The target is a GyrI-like domain-containing protein from a Thermoplasmatota archaeon.

Target sequence: MEHEIVEKEKMKLIGLNYHGSITENGVAFEESVEDLWRRLSEFCMNSWDSIEKGVINPELSYEIQIWNEEELDETGRMSVFVGIEYKDFDSIPVQLGGKILPGGKYLSFTFEGEEINGWEEYLLQEWFPESDYWLRPFDGQVFHIQCFHEDKFKGVENIEESELKVLVPVEKIDQEIMEE

Starting minibinder sequence: MLSRKERVKELVERAEARFGPEGKIIVFSILDPSDYRYVYRLGDEAQEEAKEILRELREILRS

This is the structural model for those sequences.
Amino acid sequence: MEHEIVEKEKMKLIGLNYHGSITENGVAFEESVEDLWRRLSEFCMNSWDSIEKGVINPELSYEIQIWNEEELDETGRMSVFVGIEYKDFDSIPVQLGGKILPGGKYLSFTFEGEEINGWEEYLLQEWFPESDYWLRPFDGQVFHIQCFHEDKFKGVENIEESELKVLVPVEKIDQEIMEE
Amino acid sequence: MLSRKERVKELVERAEARFGPEGKIIVFSILDPSDYRYVYRLGDEAQEEAKEILRELREILRS
């Protein structure tokens, strides 16, 4: 696996959002995320001409998981957004919403094959503990981005032939934390 | 003094000892929040213990 710390500009996306409880009995949350992807895919398949001129990097799609740690602990609620990068919000189709991701430093990792099934474990046990970085919040929320390339991510059933890029907003901890 | 990596390892081991194989899933939910549902599948006392482990993990990783 390969990584870099990149400085990214603000990113605009159009897509679909779910905000709700993960404490509902199992299948409902997973079905909600699958429904977002299905609806986005159907929109793109049926209405591509309406957005094509505004889409940036049409081979890429994104799943963004967003949470406030206290809210998650207290209520079990979080957000998921699925979408594509877009030039602006001047003329978004009524079926879709807009999302803006902040500019700044992002950890960018590309995971391949079986590594994809363990990216969180790798970051938590191997990379972050030996780095000078931790998650950078924005408006009290943290998030990560899974970036899927249509030619390189072959689905969970074909993970061995797949790659996945993960981006995480980060900040240096040695500038903001005093050691005792 | 234990390094941050060693502290994370000990916390993972503690979670596995307390909750079995799902203990790792619970610890890694700090970056995979949809897996936080495994915390809510625990009984009430165990839920509070899991939440304390997650709070401790956040402190380790920010320090």

All structures and binding outcomes here are computed predictions, not laboratory measurements.

## Trial 1: Position 61

Q: Binder Leu61, in helix 4, rests against target Pro129 and Trp134. Is the Leu61→Met variant predicted to bind less well than the starting design?

A: No, about as well, so the starting design remains the incumbent, the best so far. Methionine also reaches target Phe128, while binder Leu31 loses touch with target Leu123; these shifts may offset each other.

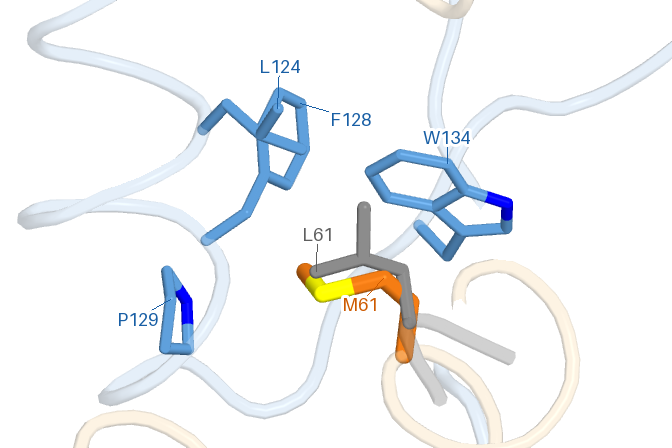
Leu61→Met, with the old side chain gray, the new one orange, and target Leu124, Phe128, Pro129 and Trp134 blue. These views use one predicted model apiece and draw its polar contacts as dashes; the text goes by what most predictions agree on, which may be fewer bonds.

## Trial 2: Position 28

Q: Binder Phe28, in helix 2, lies against target Glu121, Leu124 and Gln125. Is predicted binding preserved after Phe28→Tyr?

A: Yes, essentially preserved, and the incumbent stays. Tyrosine hydrogen-bonds to target Glu121 and Gln125 and touches Glu120. The new bonds may only repay the cost of separating these polar groups from water.

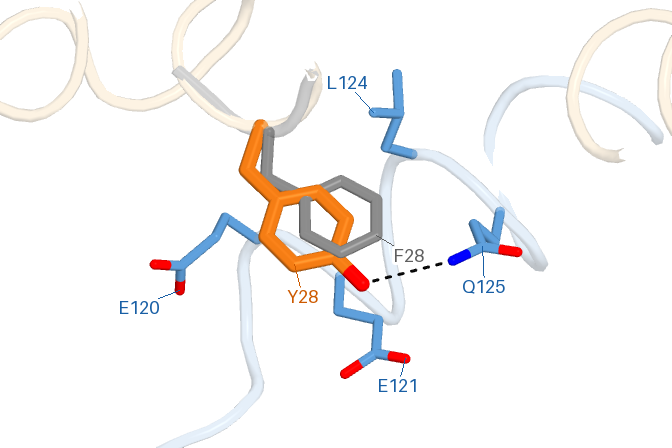
Phe28→Tyr beside target Glu120, Glu121, Leu124 and Gln125.

## Trial 3: Positions 4 and 31

Q: Binder Arg4, in helix 1, hydrogen-bonds to the target backbone at Phe128 and Ser131. Binder Leu31, in helix 2, nestles among target Glu120, Leu123, Leu124, Phe128 and Leu135. Do Arg4→Glu and Leu31→Tyr improve predicted binding?

A: No, they make it far worse, and both are dropped. No reliable bound arrangement emerges. Glutamate cannot donate arginine's hydrogen bonds, and tyrosine may overfill leucine's pocket, so either could be responsible.

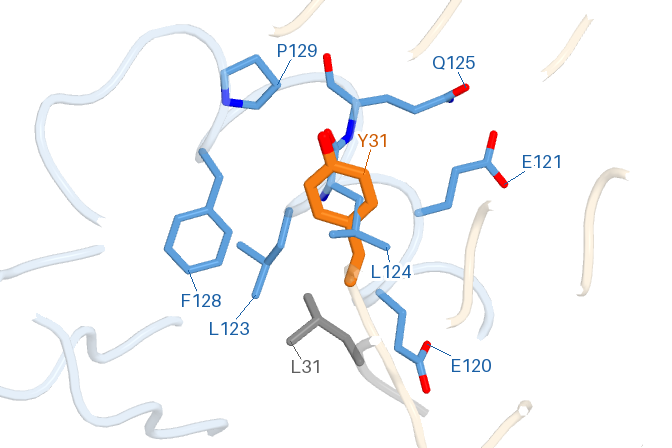
Leu31→Tyr, overlaid on the incumbent's pose, near target Leu123, Leu124 and Phe128.

## Trial 4: Position 40

Q: Binder Tyr40, in helix 3, touches target Thr23 and Gly76 and hydrogen-bonds to the target backbone at Leu72, Asp73 and Gly76. True or false: Tyr40→Phe strengthens predicted binding.

A: False; it is essentially unchanged, and tyrosine stays. Phenylalanine keeps the ring contacts without the hydrogen bonds, suggesting that the hydroxyl adds little overall.

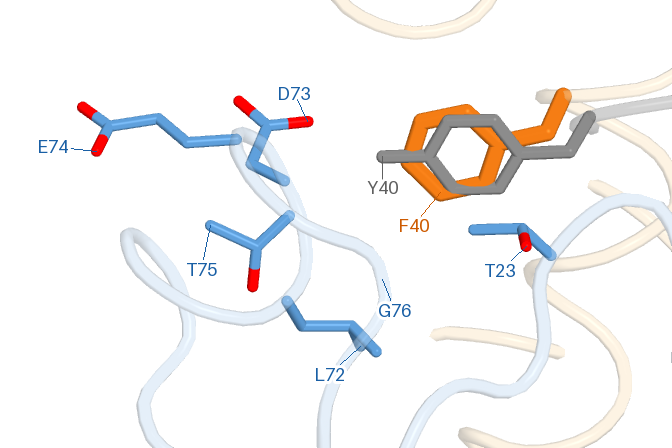
Tyr40→Phe beside target Thr23, Leu72, Asp73 and Gly76.

## Trial 5: Position 55

Q: Binder Arg55, in helix 4, has no lasting contact with the target. Does predicted binding rise after Arg55→Asn?

A: No, it stays flat, and the incumbent stands. Asparagine does not engage the target either. Elsewhere, the salt bridge from binder Lys5 to target Glu130 and the contact of binder Leu31 with target Phe128 disappear without evident cost.

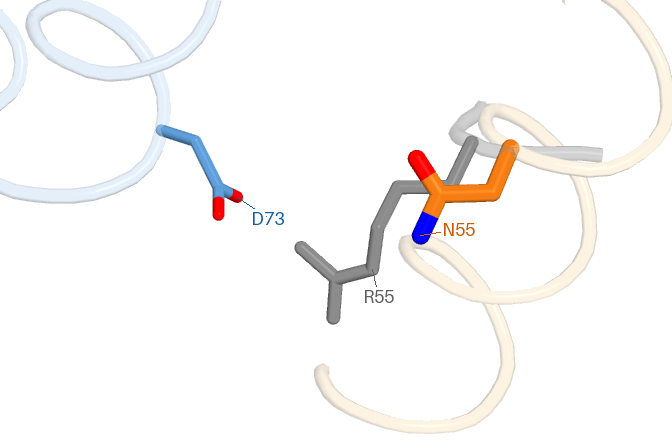
Arg55→Asn with target Asp73.

## Trial 6: Positions 34, 58 and 61

Q: Binder Ser34, in helix 3, touches target Phe29. In helix 4, binder Arg58 forms salt bridges with target Glu69 and Asp73, and binder Leu61 meets target Pro129 and Trp134. How should a variant with Ser34→Arg, Arg58→Lys and Leu61→Met rank against the incumbent?

A: Above it in predicted binding, so all three carry forward. Binder Arg34 still touches target Phe29, binder Lys58 keeps the bridge to target Glu69, and binder Met61 adds target Leu124 and Phe128. New salt bridges join binder Lys51 to target Asp73 and binder Arg62 to target Glu171. Redistributed charge pairing and fuller packing may both help, but no single replacement can be credited, and methionine alone is neutral in trial 1.

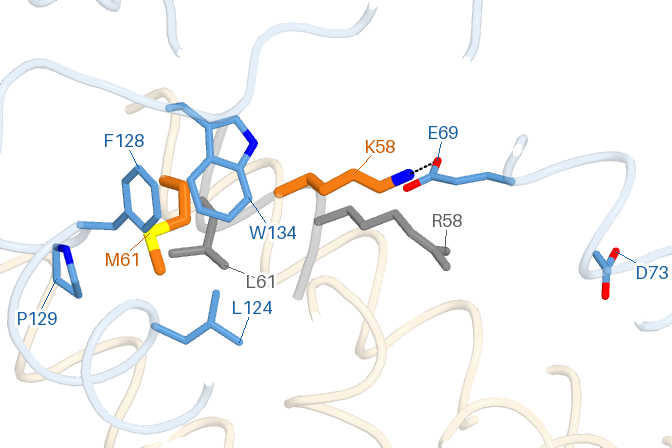
Leu61→Met and Arg58→Lys with target Glu69, Asp73, Leu124, Phe128 and Trp134.

## Trial 7: Positions 27 and 40

Q: Binder Val27, in helix 2, only grazes target Leu124, while binder Tyr40 lies against target Thr23 and Gly76 and bonds to the nearby backbone. Is the variant with Val27→Thr and Tyr40→Val predicted to bind less well than the incumbent?

A: Yes, far less well, and it is discarded. Its placement on the target is uncertain. Valine may be too short to stand in for the ring, or threonine too polar beside a leucine.

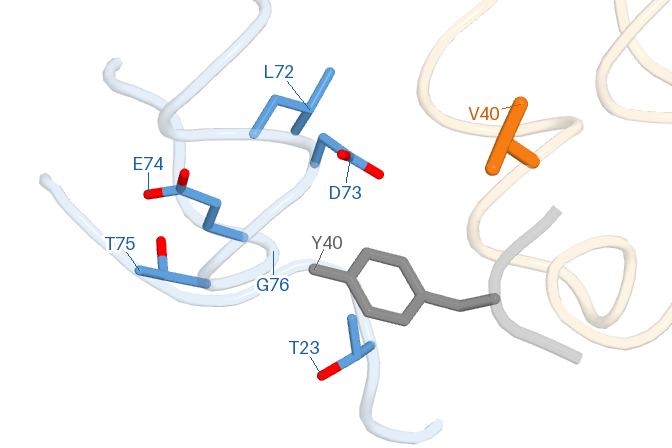
Tyr40→Val, overlaid on the incumbent's pose, near target Thr23, Asp73 and Gly76.

## Trial 8: Position 31

Q: Binder Leu31 sits among target Glu120, Leu123, Leu124 and Leu135, and its backbone hydrogen-bonds to target His144. Is predicted binding preserved after Leu31→Ala?

A: No, it is greatly reduced, so leucine stays. No dependable complex is modelled. Alanine's methyl group probably leaves this largely hydrophobic pocket unfilled, which points to leucine as an anchor.

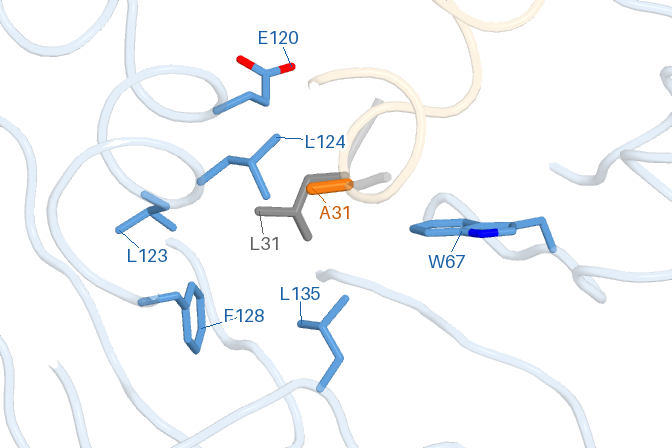
Leu31→Ala among target Trp67, Leu123, Leu124, Phe128 and Leu135.

## Trial 9: Position 51

Q: Binder Lys51, in helix 4, forms a salt bridge with target Asp73. Does Lys51→Arg improve predicted binding?

A: No, it is roughly neutral, and lysine is retained. Arginine makes the same bridge, so the positive charge seems to matter more than the shape of the group carrying it.

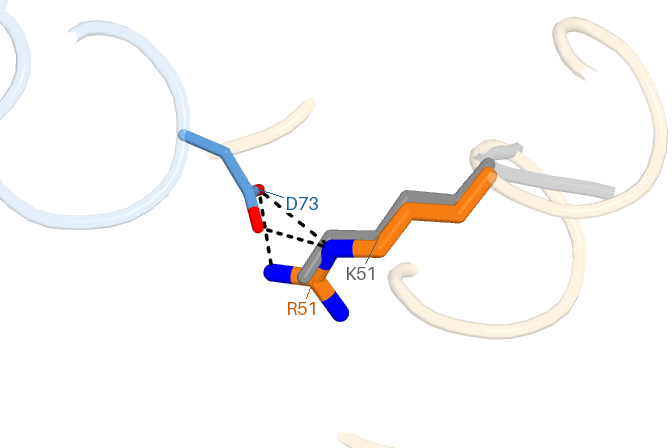
Lys51→Arg beside target Asp73.

## Trial 10: Position 40

Q: Binder Tyr40 contacts target Thr23 and Gly76 and bonds to the target backbone at Leu72, Asp73, Thr75 and Gly76. True or false: Tyr40→Ile strengthens predicted binding.

A: False; it gets much weaker, and tyrosine stays. The variant cannot be placed reliably. Since phenylalanine is tolerated, the lost hydroxyl is an unlikely cause. Isoleucine, shorter and branched near the backbone like valine, probably lacks the reach or shape for this spot.

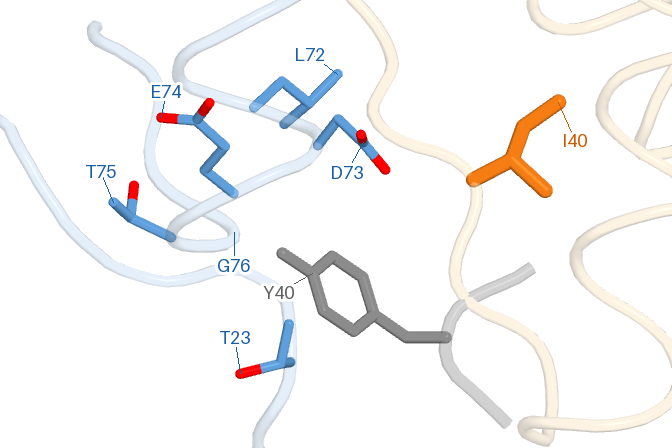
Tyr40→Ile, overlaid on the incumbent's pose, near target Thr23, Asp73 and Gly76.

## Trial 11: Positions 28, 31 and 33

Q: Binder Phe28 touches target Glu121, Leu124 and Gln125, binder Leu31 fills the leucine-lined pocket, and binder Pro33, in helix 3, meets target Trp67 and Met78. Does predicted binding rise after Phe28→Arg, Leu31→Ile and Pro33→Ile?

A: No, it falls sharply, and none is kept. There is no trustworthy bound structure to inspect. Different branching may spoil the anchor's fit, or losing proline may reshape the start of helix 3, but the three effects cannot be separated.

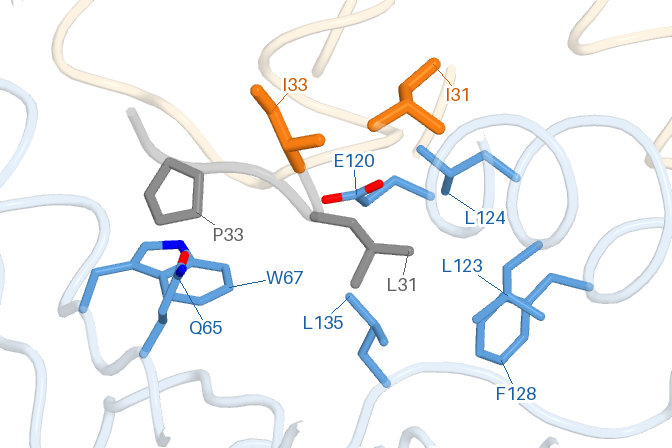
Pro33→Ile and Leu31→Ile, overlaid on the incumbent's pose, near target Trp67, Leu123, Leu124 and Leu135.

## Trial 12: Position 40

Q: Binder Tyr40 still rests on target Thr23 and Gly76, bonding to the backbone around target Asp73. How should the Tyr40→Arg variant rank against the incumbent?

A: Above it in predicted binding, making it the new incumbent. Arginine touches target Gly76 and hydrogen-bonds to the backbone of target Asp73. It plausibly supplies the reach of an aromatic side chain while adding positive charge near the acidic target residues Asp73 and Glu74, although no salt bridge appears.

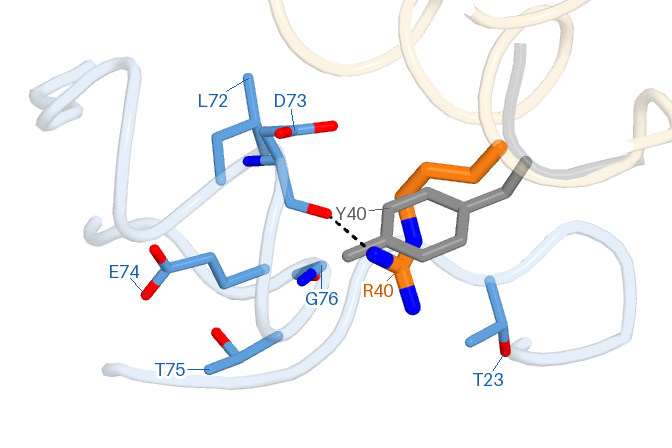
Tyr40→Arg beside target Thr23, Asp73, Glu74 and Gly76.

## Trial 13: Position 36

Q: Binder Tyr36, in helix 3, leans on target Leu72 and Asp73 and hydrogen-bonds to the latter. Is the Tyr36→Ala variant predicted to bind less well than the incumbent?

A: Yes, less well, so tyrosine stays. Alanine touches only target Leu72, and binder Met61 loses target Leu124. New contacts from binder Arg37 to target Gly26 and binder Arg40 to target Thr23 apparently cannot make up for the missing ring and hydroxyl.

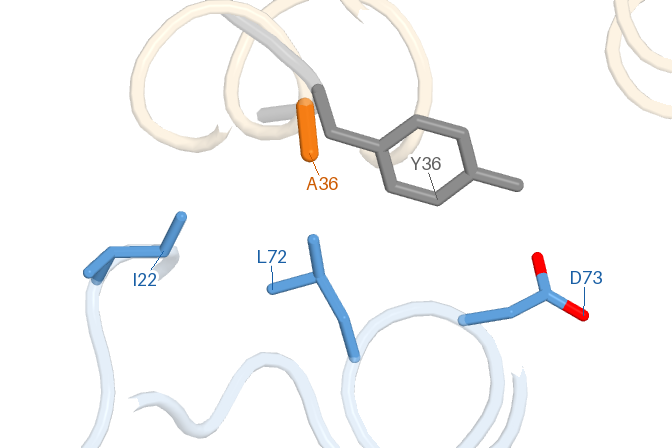
Tyr36→Ala beside target Ile22, Leu72 and Asp73.

## Trial 14: Position 9

Q: Binder Lys9, in helix 1, makes no persistent contact with the target. Is predicted binding preserved after Lys9→Arg?

A: Yes, essentially preserved, and the incumbent is unchanged. Arginine also stays clear of the target, so a swap that conserves charge presumably has little to act on.

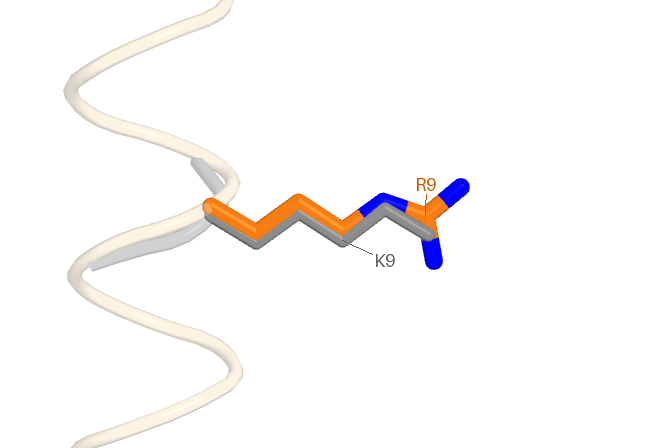
Lys9→Arg, with no target residue near enough to show.

## Trial 15: Positions 32 and 34

Q: Binder Asp32, in the loop between helices 2 and 3, sits against the likewise negative target Glu120. Binder Arg34 touches target Phe29. Do Asp32→Arg and Arg34→Ile improve predicted binding?

A: Yes, and both enter the incumbent. Binder Arg32 forms a salt bridge with target Glu120, and binder Ile34 contacts target Ile22 as well as Phe29. Turning repulsion into attraction and matching a hydrophobic patch are both plausible gains, though their shares are unknown.

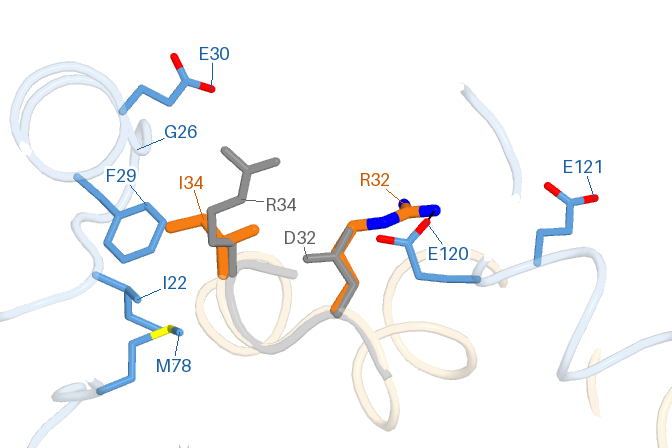
Arg34→Ile and Asp32→Arg with target Ile22, Phe29 and Glu120.

## Trial 16: Positions 31, 32 and 40

Q: Binder Leu31 occupies its pocket, binder Arg32 pairs with target Glu120, and binder Arg40 bonds to the target backbone at Leu72 and Asp73. True or false: Leu31→Glu, Arg32→Glu and Arg40→Trp together strengthen predicted binding.

A: False; it gets far weaker, and all are rejected. The binder finds no convincing placement. A charge in the hydrophobic pocket and renewed repulsion with target Glu120 are likely penalties; tryptophan's own effect is unresolved.

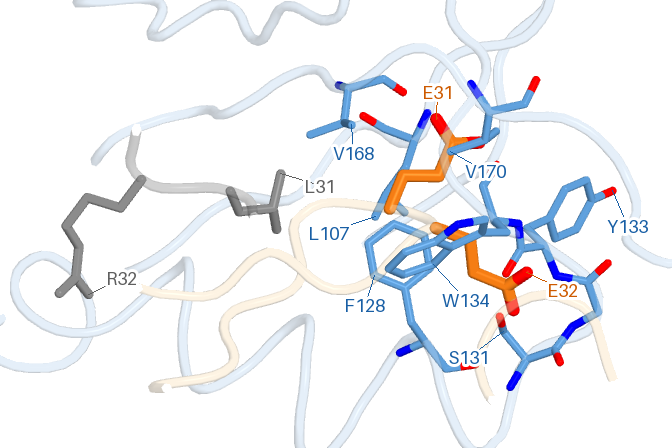
Leu31→Glu and Arg32→Glu, overlaid on the incumbent's pose, with target Phe128, Tyr133 and Trp134.

## Trial 17: Positions 28 and 61

Q: Binder Phe28 covers target Glu121, Leu124 and Gln125, while binder Met61 meets target Leu124, Phe128, Pro129 and Trp134. Does predicted binding rise after Phe28→Ala and Met61→Leu?

A: No, it stays flat, and the incumbent holds. Alanine touches only target Glu121, leucine misses target Leu124, and binder Arg62 loses its bridge to target Glu171. Binder Lys5, Val12 and Ile30 gain contacts with target Glu126, Gln125 and Trp134, respectively, which may compensate. The ring seems dispensable in this setting.

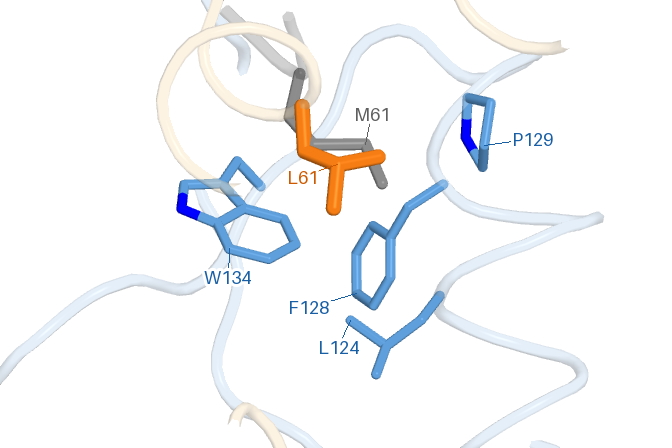
Met61→Leu beside target Leu124, Phe128, Pro129 and Trp134.

## Trial 18: Position 28

Q: Binder Phe28 lies along the target helix bearing Glu121, Leu124 and Gln125. How should the Phe28→Trp variant rank against the incumbent?

A: Below it in predicted binding, so phenylalanine stays. Tryptophan still touches target Glu121 and Leu124 and hydrogen-bonds to Gln125. These contacts do not explain the decline, though the larger ring may be harder to accommodate.

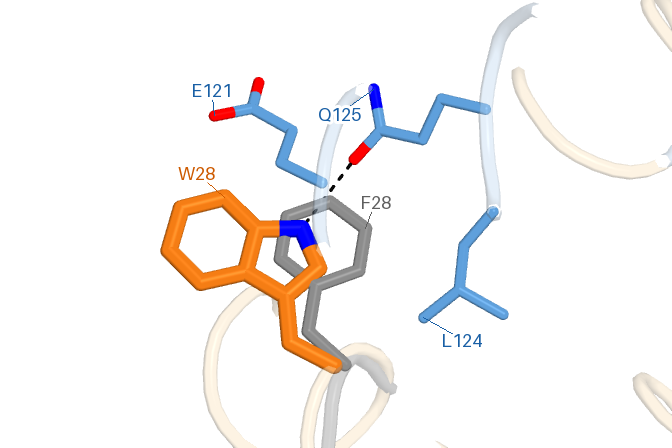
Phe28→Trp beside target Glu121, Leu124 and Gln125.

## What the target wants

The best design comes from trial 15 and is predicted to bind far better than the start. It carries Asp32→Arg, Ser34→Ile, Tyr40→Arg, Arg58→Lys and Leu61→Met.

Final sequence: MLSRKERVKELVERAEARFGPEGKIIVFSILRPIDYRYVRRLGDEAQEEAKEILRELKEIMRS

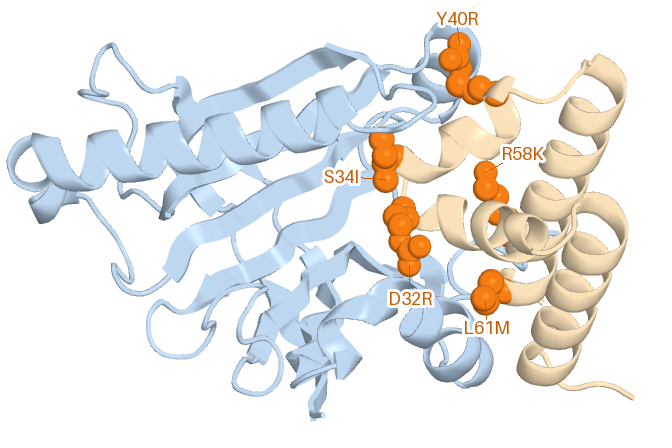
The final complex, with the target pale blue, the binder pale orange and side chains that differ from the start as orange spheres.

The predictions favor a hydrophobic anchor supported by positive charges facing the target's acidic surface. Single replacements give the clearest evidence: binder position 31 suits leucine, in the pocket of target Leu123, Leu124 and Leu135, and binder position 36 suits tyrosine, against target Leu72 and Asp73. Binder position 40 appears to need reach, with arginine ahead of tyrosine or phenylalanine.

Combined replacements support binder Arg32 opposite target Glu120, and binder Ile34 on target Ile22 and Phe29. In the modelled complex, binder Pro33 also meets target Trp67 and Met78, while binder Lys51, Lys58 and Arg62 pair with target Asp73, Glu69 and Glu171, respectively. Methionine or leucine serves at binder position 61, and the replacements tried at 9, 51 and 55 change little.

Within the binder, the predictions argue against alanine at 31 or 36, short branched side chains at 40, tryptophan at 28 and, less directly, negative charge at 31 or 32. Extra hydrogen bonds alone do not ensure better predicted binding.